Q: A tryptophan near the end of the target chain lies among several binder side chains. The target is an aldo/keto reductase from Bacteroidota, and its partner is a 91-residue minibinder.

Target: MNYRVFGKTGFKASEVSLGTWQLGSKWGDPFDEQVAMNTLQAAYEQGVNLIDTADIYQDGMSEHTVGKFLKGKKDKVFVVTKCGRKLNPHVSAGYNEENIVKFVDASLKNMDVDSLDLVLLHCPPTEVYRNPEIFYVLDKLKRQGKICHYGVSVEKVDEALEALNYDISAIEVIFNMFRLKPAEELFPKASKQNVGIIVRVPLASGLLTGKILRRNNIWKS

Starting binder: SRRSSLVAILRQLVELLQYIFDFKENGKPVSVSEVIKILVEIAQEVRRFVPKDNVSAVVVVEDEDLSFFLNLPDEEIKEEISALSSVLRSQ

The two are predicted to dock like this:
């Protein structure tokens, strides 16, 4: 496993992170905490020290289990969590100080920690990236010591580019290996600002399956 | 090169699918530790595909990828191995 400083966070992160969307819910079975703990432990034994979770994953059980896993190793493991997707409806008007503080406080309690290492806005509506008030709330939470760093998870490169106007520490993106244009603009700009990149490559959606690869004729390009 | 990095990822994916198929065919329980090890190895190859000018990039391996592959019918696993092997042979 190779380790590098993760942007301006100063954390020496593994090049691989464990996602926790389906943590403990194997093969269509209900959530099993022991399976969740075994999965976290297996990744840790492979040298993974960065965990990617969110407040909505497994109805909060992923975040809660990660909090249990951190006991006795909090200084060795960096946790990325996310907020905003608890809003119903999920609209830009719901992104305000009251709600963001409520979500961060719930994650602190759920993980039984005094501070969150990194909080991402979880693919909010596009208008939120243009609202400086939300980023001022995140700065306030950082000054209060409730979060160490903040950033964004995005669906569009333009959203990531808007977020680079603020003092973010990280951007999470879905990497499309068949369309590299986002990498040509975003990654150099993020690198110049010492902003960490978290890359998701969806294997389970069939993006990298032989059926999709043959259908798209990527070898003829 | 983009093509050589994609070839390396596709080889690792064939190895994962073959591993899952061999465990299912032999009636052995799938080891969480062994599948996480293979998924981490795939993610390491994907990381080499990300541009080097961003040295702080981290690749996420998902537990969903484990559940998806483990729940594939044997016939679909064989189809995916065949399809991916065909793409690799066209090199």
């Amino acid at each position: 496993m190779n380790y590098r400083v993760f942007g301006k966070t100063g954390f020496k992160a593994s090049e691989v992170s464990l996602g926790t969307w389906q943590l403990g819910s194997k093969w269509g079975d209900p959530f099993d905490e022991q399976v969740a703990m075994n999965t976290l432990q297996a990744a840790y034994e492979q040298g993974v020290n960065l965990i990617d979770t969110a407040d909505i994953y497994q109805d909060g059980m992923s975040e809660h289990t990660v909090g249990k896993f951190l006991k006795g190793k909090k200084d060795k493991v960096f946790v990325v969590t996310k907020c905003g997707r608890k809003l119903n409806p999920h609209v830009s008007a719901g992104y305000n100080e009251e709600n963001i503080v409520k979500f961060v406080d719930a994650s602190l309690k759920n993980m039984d920690v005094d501070s969150l290492d990194l909080v991402l806005l979880h693919c909010p509506p596009t208008e939120v990236y243009r609202n400086p008030e939300i980023f001022y709330v995140l700065d306030k939470l950082k000054r209060q010591g409730k979060i160490c760093h903040y950033g964004v998870s995005v669906e569009k490169v333009d959203e990531a580019l808007e977020a680079l106007n603020y003092d973010i520490s990280a951007i999470e993106v879905i990497f499309n290996m068949f369309r590299l244009k986002p990498a040509e603009e975003l990654f150099p700009k993020a690198s110049k600002q010492n902003v960490g990149i978290i890359v998701r490559v969806p294997l389970a959606s069939g993006l990298l399956t032989g059926k999709i690869l043959r259908r798209n004729n990527i070898w003829k390009s | 090169s983009r093509r050589s990095s994609l070839v390396a990822i596709l080889r690792q994916l064939v190895e994962l699918l073959q591993y899952i198929f061999d465990f299912k065919e032999n009636g052995k329980p799938v080891s969480v530790s062994e599948v996480i090890k293979i998924l981490v190895e795939i993610a390491q190859e994907v990381r080499r595909f990300v541009p080097k000018d961003n040295v702080s990039a981290v690749v996420v391996v998902e537990d969903e990828d484990l559940s998806f592959f483990l729940n594939l019918p044997d016939e679909e696993i064989k189809e995916e191995i065949s399809a991916l092997s065909s793409v690799l042979r066209s090199q």

How do they meet?

A: Binder helices 1 and 4 flank that tryptophan, Trp219. The binder's strand pairs with target strands around Ser17 and Val199, and helices 2 and 3 extend the interface. Every structure here, and every verdict on binding, is computed rather than measured.

Q: Binder Phe49 in helix 2 touches target Phe175 and Met177, loop Val55 grazes Arg4, and Val87 in helix 4 meets Trp219. How does the F49V, V55Q, V87M mutant compare with this baseline?

A: It is predicted to bind about equally, so the baseline stays. Val49 trades target Phe175 for Leu180, Gln55 remains peripheral, and Met87 adds target Leu213. Both hydrophobic sites seem adaptable.

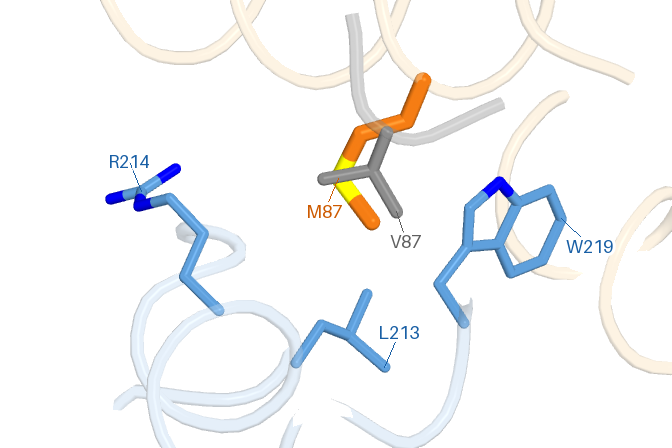
V87M beside target Leu213 and Trp219, with the old side chain gray, the new orange and the target blue. Dashes in these pictures mark polar contacts in a single prediction; the text counts only contacts that most of the models share.

Q: Binder Arg2 touches target Leu180, Ser33 skims Ala42, and strand Val60 lies against Arg200. R2H, S33N and V60H would impair recognition. True?

A: Not true; modelled recognition holds steady, and the baseline stands. His2 bonds to target Met177's backbone, while His60 keeps its strand pairing and reaches target Leu18, Gly19 and Asp52. The extra contacts bring no evident gain.

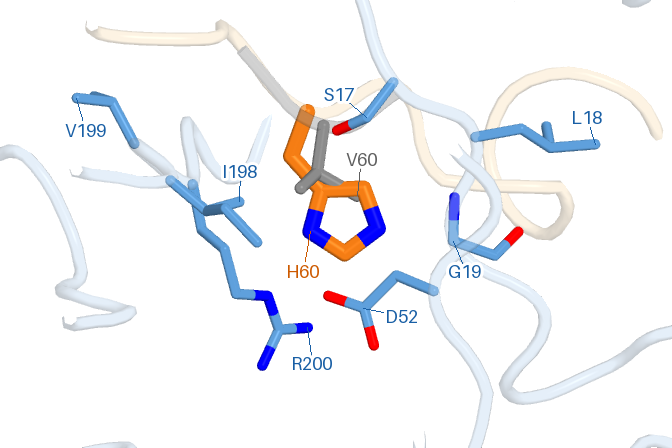
V60H among target Leu18, Gly19, Asp52 and Arg200.

Q: Before I order R2K, V60T and S67N, do they hurt binding? Besides Arg2 and Val60, they replace helix 3's Ser67, which only brushes target Ser25 through Trp27.

A: No, they are predicted to help, and this becomes the baseline. Thr60 hydrogen-bonds to target Ser17, Asn67 bonds to Gln22 and touches Lys26, and Lys2 hardly reaches Leu180. Threonine plausibly suits the strand by keeping valine's branching while adding a hydroxyl, though its effect is not isolated.

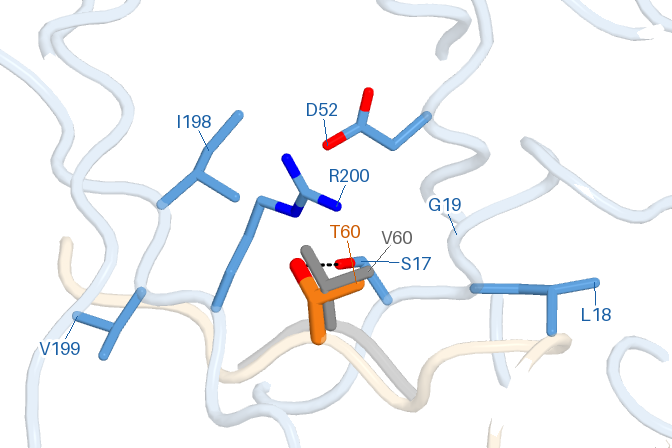
V60T beside target Ser17, Val199 and Arg200.

Q: In helix 2, Val40 touches target Val16 and Gln46, and Gln44 bonds to Glu15. Helix 3's Asp65 bonds to the target backbone at Leu203 and Ala204. How does V40L, Q44M, D65S compare?

A: Predicted binding is weaker, so it is dropped. Leu40 shifts toward target Val48, Met44 meets Met1 and Val16, and Ser65 makes little contact. Lost hydrogen bonds may be the cost.

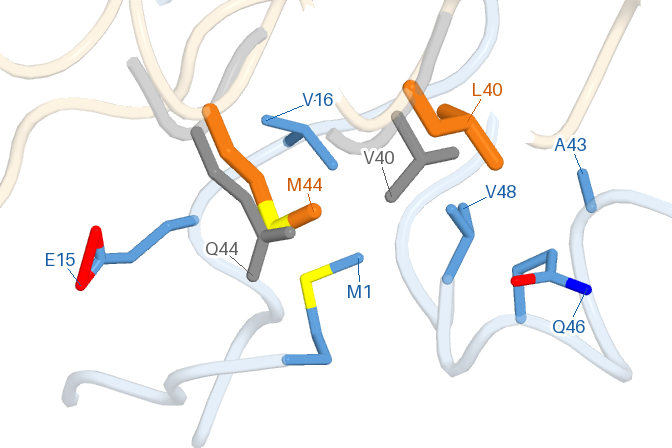
V40L and Q44M near target Met1, Glu15, Val16 and Val48.

Q: Binder loop Asn54 touches target Phe187, and strand Glu62 forms a salt bridge with Arg200. Changing these and Gln44 through Q44F, N54F and E62N would impair recognition. True?

A: True in the prediction, so none is kept. Phe54 gains hydrophobic contacts, but Phe44 loses the bond to target Glu15, and Asn62 offers Arg200 only a hydrogen bond. The added surface apparently cannot offset those polar losses.

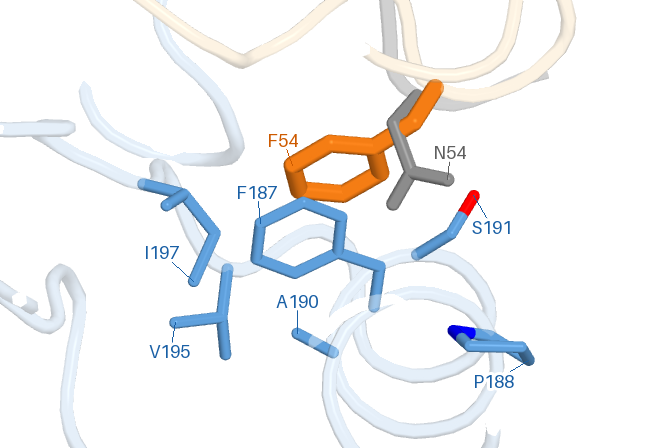
N54F beside target Phe187, Ala190, Ser191 and Ile197.

Q: Binder Glu64 touches target Trp21 and Gln22, helix 4's Glu80 bonds to the Thr209 and Gly210 backbone, and Val87 meets Trp219. Would ordering E64D, E80L and V87Y cost any binding?

A: No, the computed effect is essentially neutral, and the baseline stays. Asp64 keeps both partners, while Leu80 and Tyr87 largely disengage, suggesting these helix 4 contacts are dispensable.

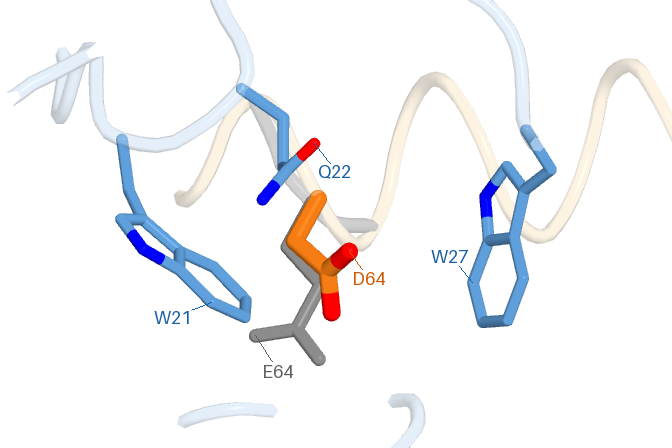
E64D beside target Trp21, Gln22 and Trp27.

Q: Helix 2's Val46 touches target Met177 and Val201, while Glu79, beside backbone-bonding Glu80, pairs with target Lys211. Describe how V46I, E79R, E80R binds.

A: It is expected to match the baseline, which remains. Ile46 keeps the same partners, Arg79 has no lasting contact, and Arg80 bonds to target Leu208's backbone. That salt bridge seems to contribute little.

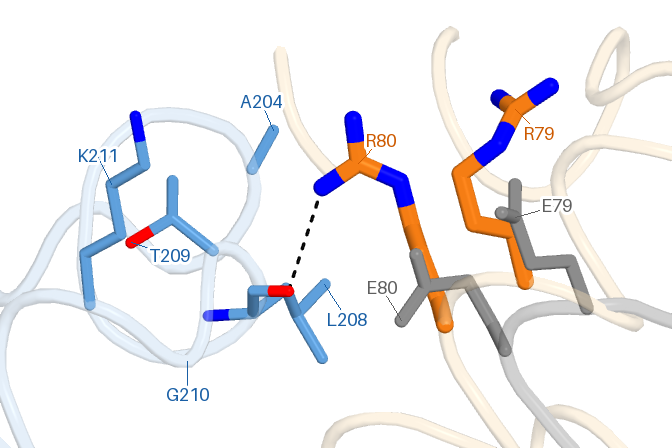
E80R and E79R near target Leu208, Thr209 and Lys211.

Q: Binder Leu39 grazes target Leu203, Gln44 holds Glu15, and loop Ser56 bonds to the Val5 and Gly7 backbone. L39M, Q44V and S56F would impair recognition. True?

A: True, modelled recognition suffers, and the mutant is set aside. Met39 and Val44 make little or no contact. Phe56 pairs with target Ile197 through its backbone but loses serine's bonds. Missing polar side chains are again a plausible cause.

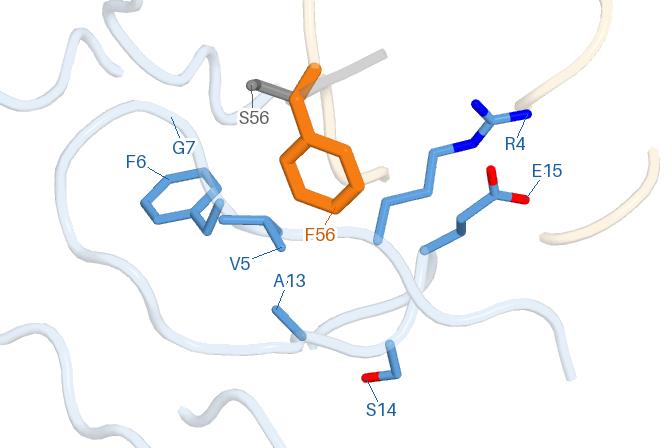
S56F beside target Val5, Phe6 and Gly7.

Q: In helix 3, Asp63 bonds to the target backbone at Gly19 and Trp21 through Leu23, while Asn71 has no stable partner. Terminal Gln91 touches target Trp219. Before I order D63A, N71Y and Q91L, do they hurt?

A: No, predicted binding improves, making this the baseline. Ala63 keeps the bond to target Gly19, Tyr71 reaches Lys26, and Leu91 stays on Trp219. Binder Glu62 and Glu64 gain bonds to target Trp21's backbone. Perhaps alanine lets its acidic neighbours settle, though any of the substitutions could contribute.

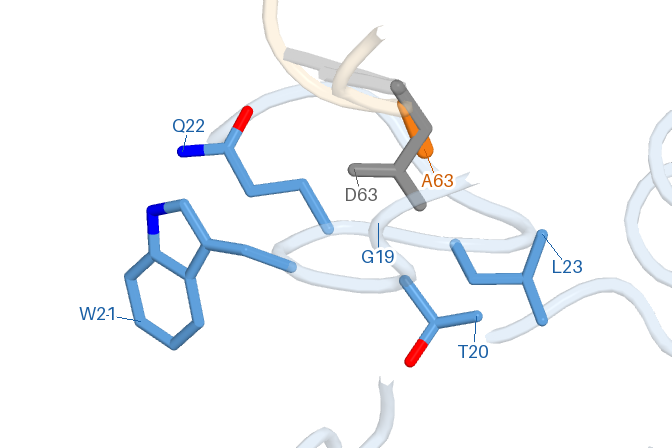
D63A beside target Gly19, Thr20 and Leu23.

Q: Binder Val32 skims target Thr39, Glu62 holds Arg200 and Trp21, and Leu88 lacks a partner. How does V32L, E62D, L88I bind?

A: Much like the baseline, by prediction, so nothing carries forward. Leu32 stays marginal and Ile88 unengaged. Asp62 preserves both the salt bridge and the backbone bond, suggesting charge matters more than length.

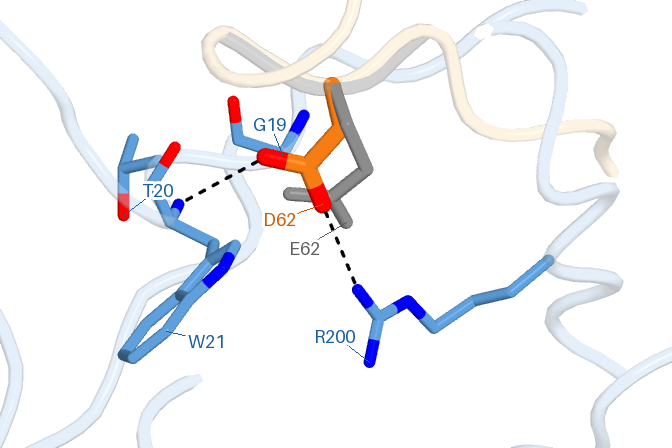
E62D beside target Gly19, Trp21 and Arg200.

Q: Binder Ala63 touches target Thr20 and Leu23, Asp65 bonds to Leu203 and Ala204, and Val87 meets Leu213, Arg214 and Trp219. A63T, D65F and V87Y would impair recognition. True?

A: True, computed recognition declines, and the baseline holds. Thr63 adds hydrogen bonds, but binder Glu62 and Glu64 lose bonds to target Trp21. Phe65 exchanges polar bonds for hydrophobic contact, and Tyr87 disengages. V87Y also appears in a neutral mutant, so suspicion falls more on positions 63 and 65.

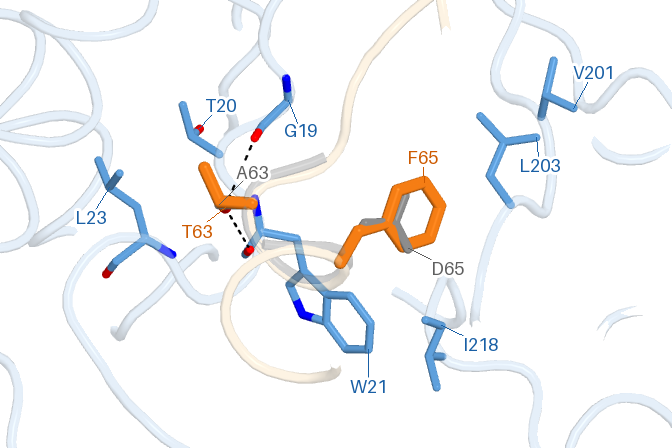
A63T and D65F near target Gly19, Trp21, Leu23 and Leu203.

Q: Binder Asn54 and Ser56 bond to the target backbone at Phe187 and Gly7. Strand Val61 touches target Val16 and pairs with Ser17 and Gly19. Would an order for N54H, S56G and V61K sacrifice binding?

A: Yes, predicted binding suffers greatly, and the mutant is discarded. His54 bonds to target Ser191, but Gly56 makes scant contact and Lys61 loses the strand pairing. A charge in valine's hydrophobic site is a likely culprit, possibly compounded by glycine's flexibility.

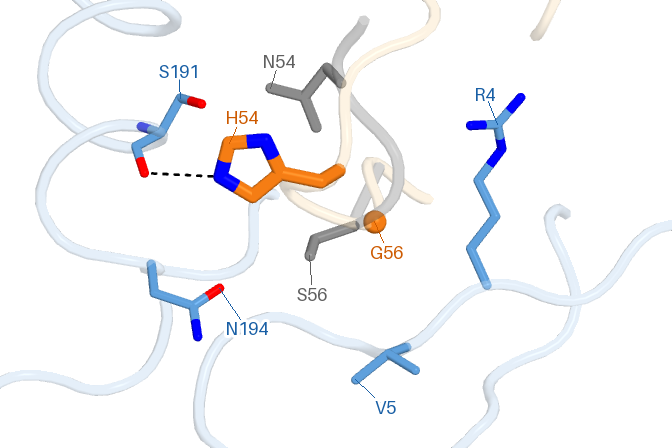
N54H and S56G near target Arg4, Val5 and Ser191, with the old binder laid onto the new pose.

Q: Binder Val59 pairs with target Glu15 and Ser17, Asn67 bonds to the Gln22 and Ser25 backbone, and Glu80 to Gly210. How does V59N, N67D, E80W compare?

A: It is modelled to bind more weakly and is not kept. Asn59 retains the pairing, Asp67 loses its bonds, and Trp80 meets target Leu208 and Leu213. Aspartate's missing hydrogen-bond donor may matter, as may asparagine's poorer fit to a strand.

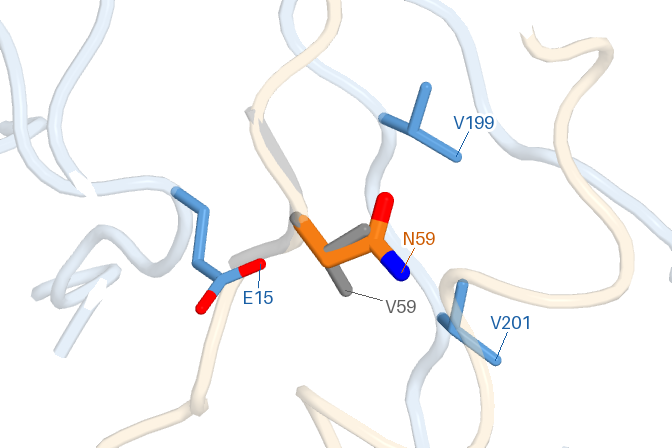
V59N beside target Glu15, Val199 and Val201.

Q: Binder Val61 rests on target Val16, while helix 4's Leu84 and Ser90 touch target Gly210 and Trp219. V61I, L84I and S90Q would impair recognition. True?

A: Not true; predicted recognition is steady, leaving the baseline in place. Ile61 preserves the pairing and adds target Leu18, Ile84 loosens, and Gln90 keeps its partner. Position 61 apparently accepts a larger branched hydrophobe.

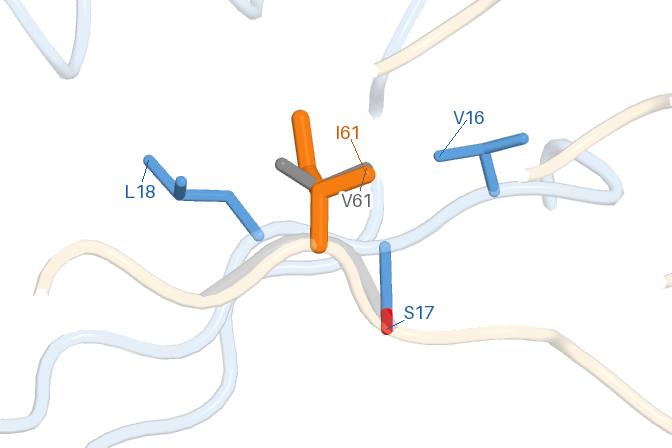
V61I beside target Val16, Ser17 and Leu18.

Q: Binder Lys2 grazes target Leu180, Glu62 bridges to Arg200, and Glu64 bonds to Trp21. Before I order K2E, E62K and E64M, do they hurt?

A: Yes, binding is expected to suffer, so the baseline stays. Glu2 remains peripheral, Met64 keeps the backbone pairing but loses the side-chain bond, and Lys62 loses the salt bridge. Placing a positive charge near target Arg200 probably contributes.

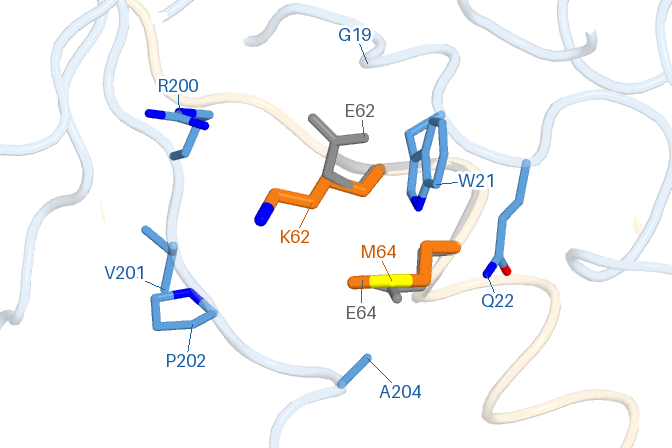
E64M and E62K near target Trp21, Gln22 and Arg200.

Q: Which design is best overall?

A: The one carrying R2K, V60T, S67N, D63A, N71Y and Q91L. Its predicted binding is far better than the start's, and its interface is confidently modelled.

Final binder: SKRSSLVAILRQLVELLQYIFDFKENGKPVSVSEVIKILVEIAQEVRRFVPKDNVSAVVTVEAEDLNFFLYLPDEEIKEEISALSSVLRSL

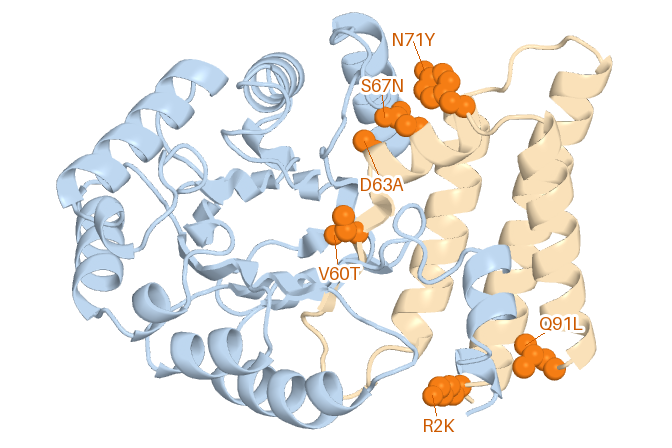
The final complex, with the target pale blue, the binder pale orange and side chains changed from the start as orange spheres.

Q: What does this target want from a binder?

A: The predictions favor a paired strand across binder positions 58 to 61, with branched side chains: valine at 58 and 59, threonine at 60, and valine or isoleucine at 61. They favor an acid at 62 for target Arg200, and hydrogen bonding from binder Gln44, Ser56, Asp65 and Asn67. Small Ala63, aromatic Tyr71 and hydrophobic Leu91 are favored as a group, while helix 4 tolerates considerable variety.

They disfavor removing the acid at 62, making 44 hydrophobic, losing the backbone-directed bonds at 65 or 67 and, most of all, lysine at 61. Because the substitutions come in groups, each of these preferences remains an inference.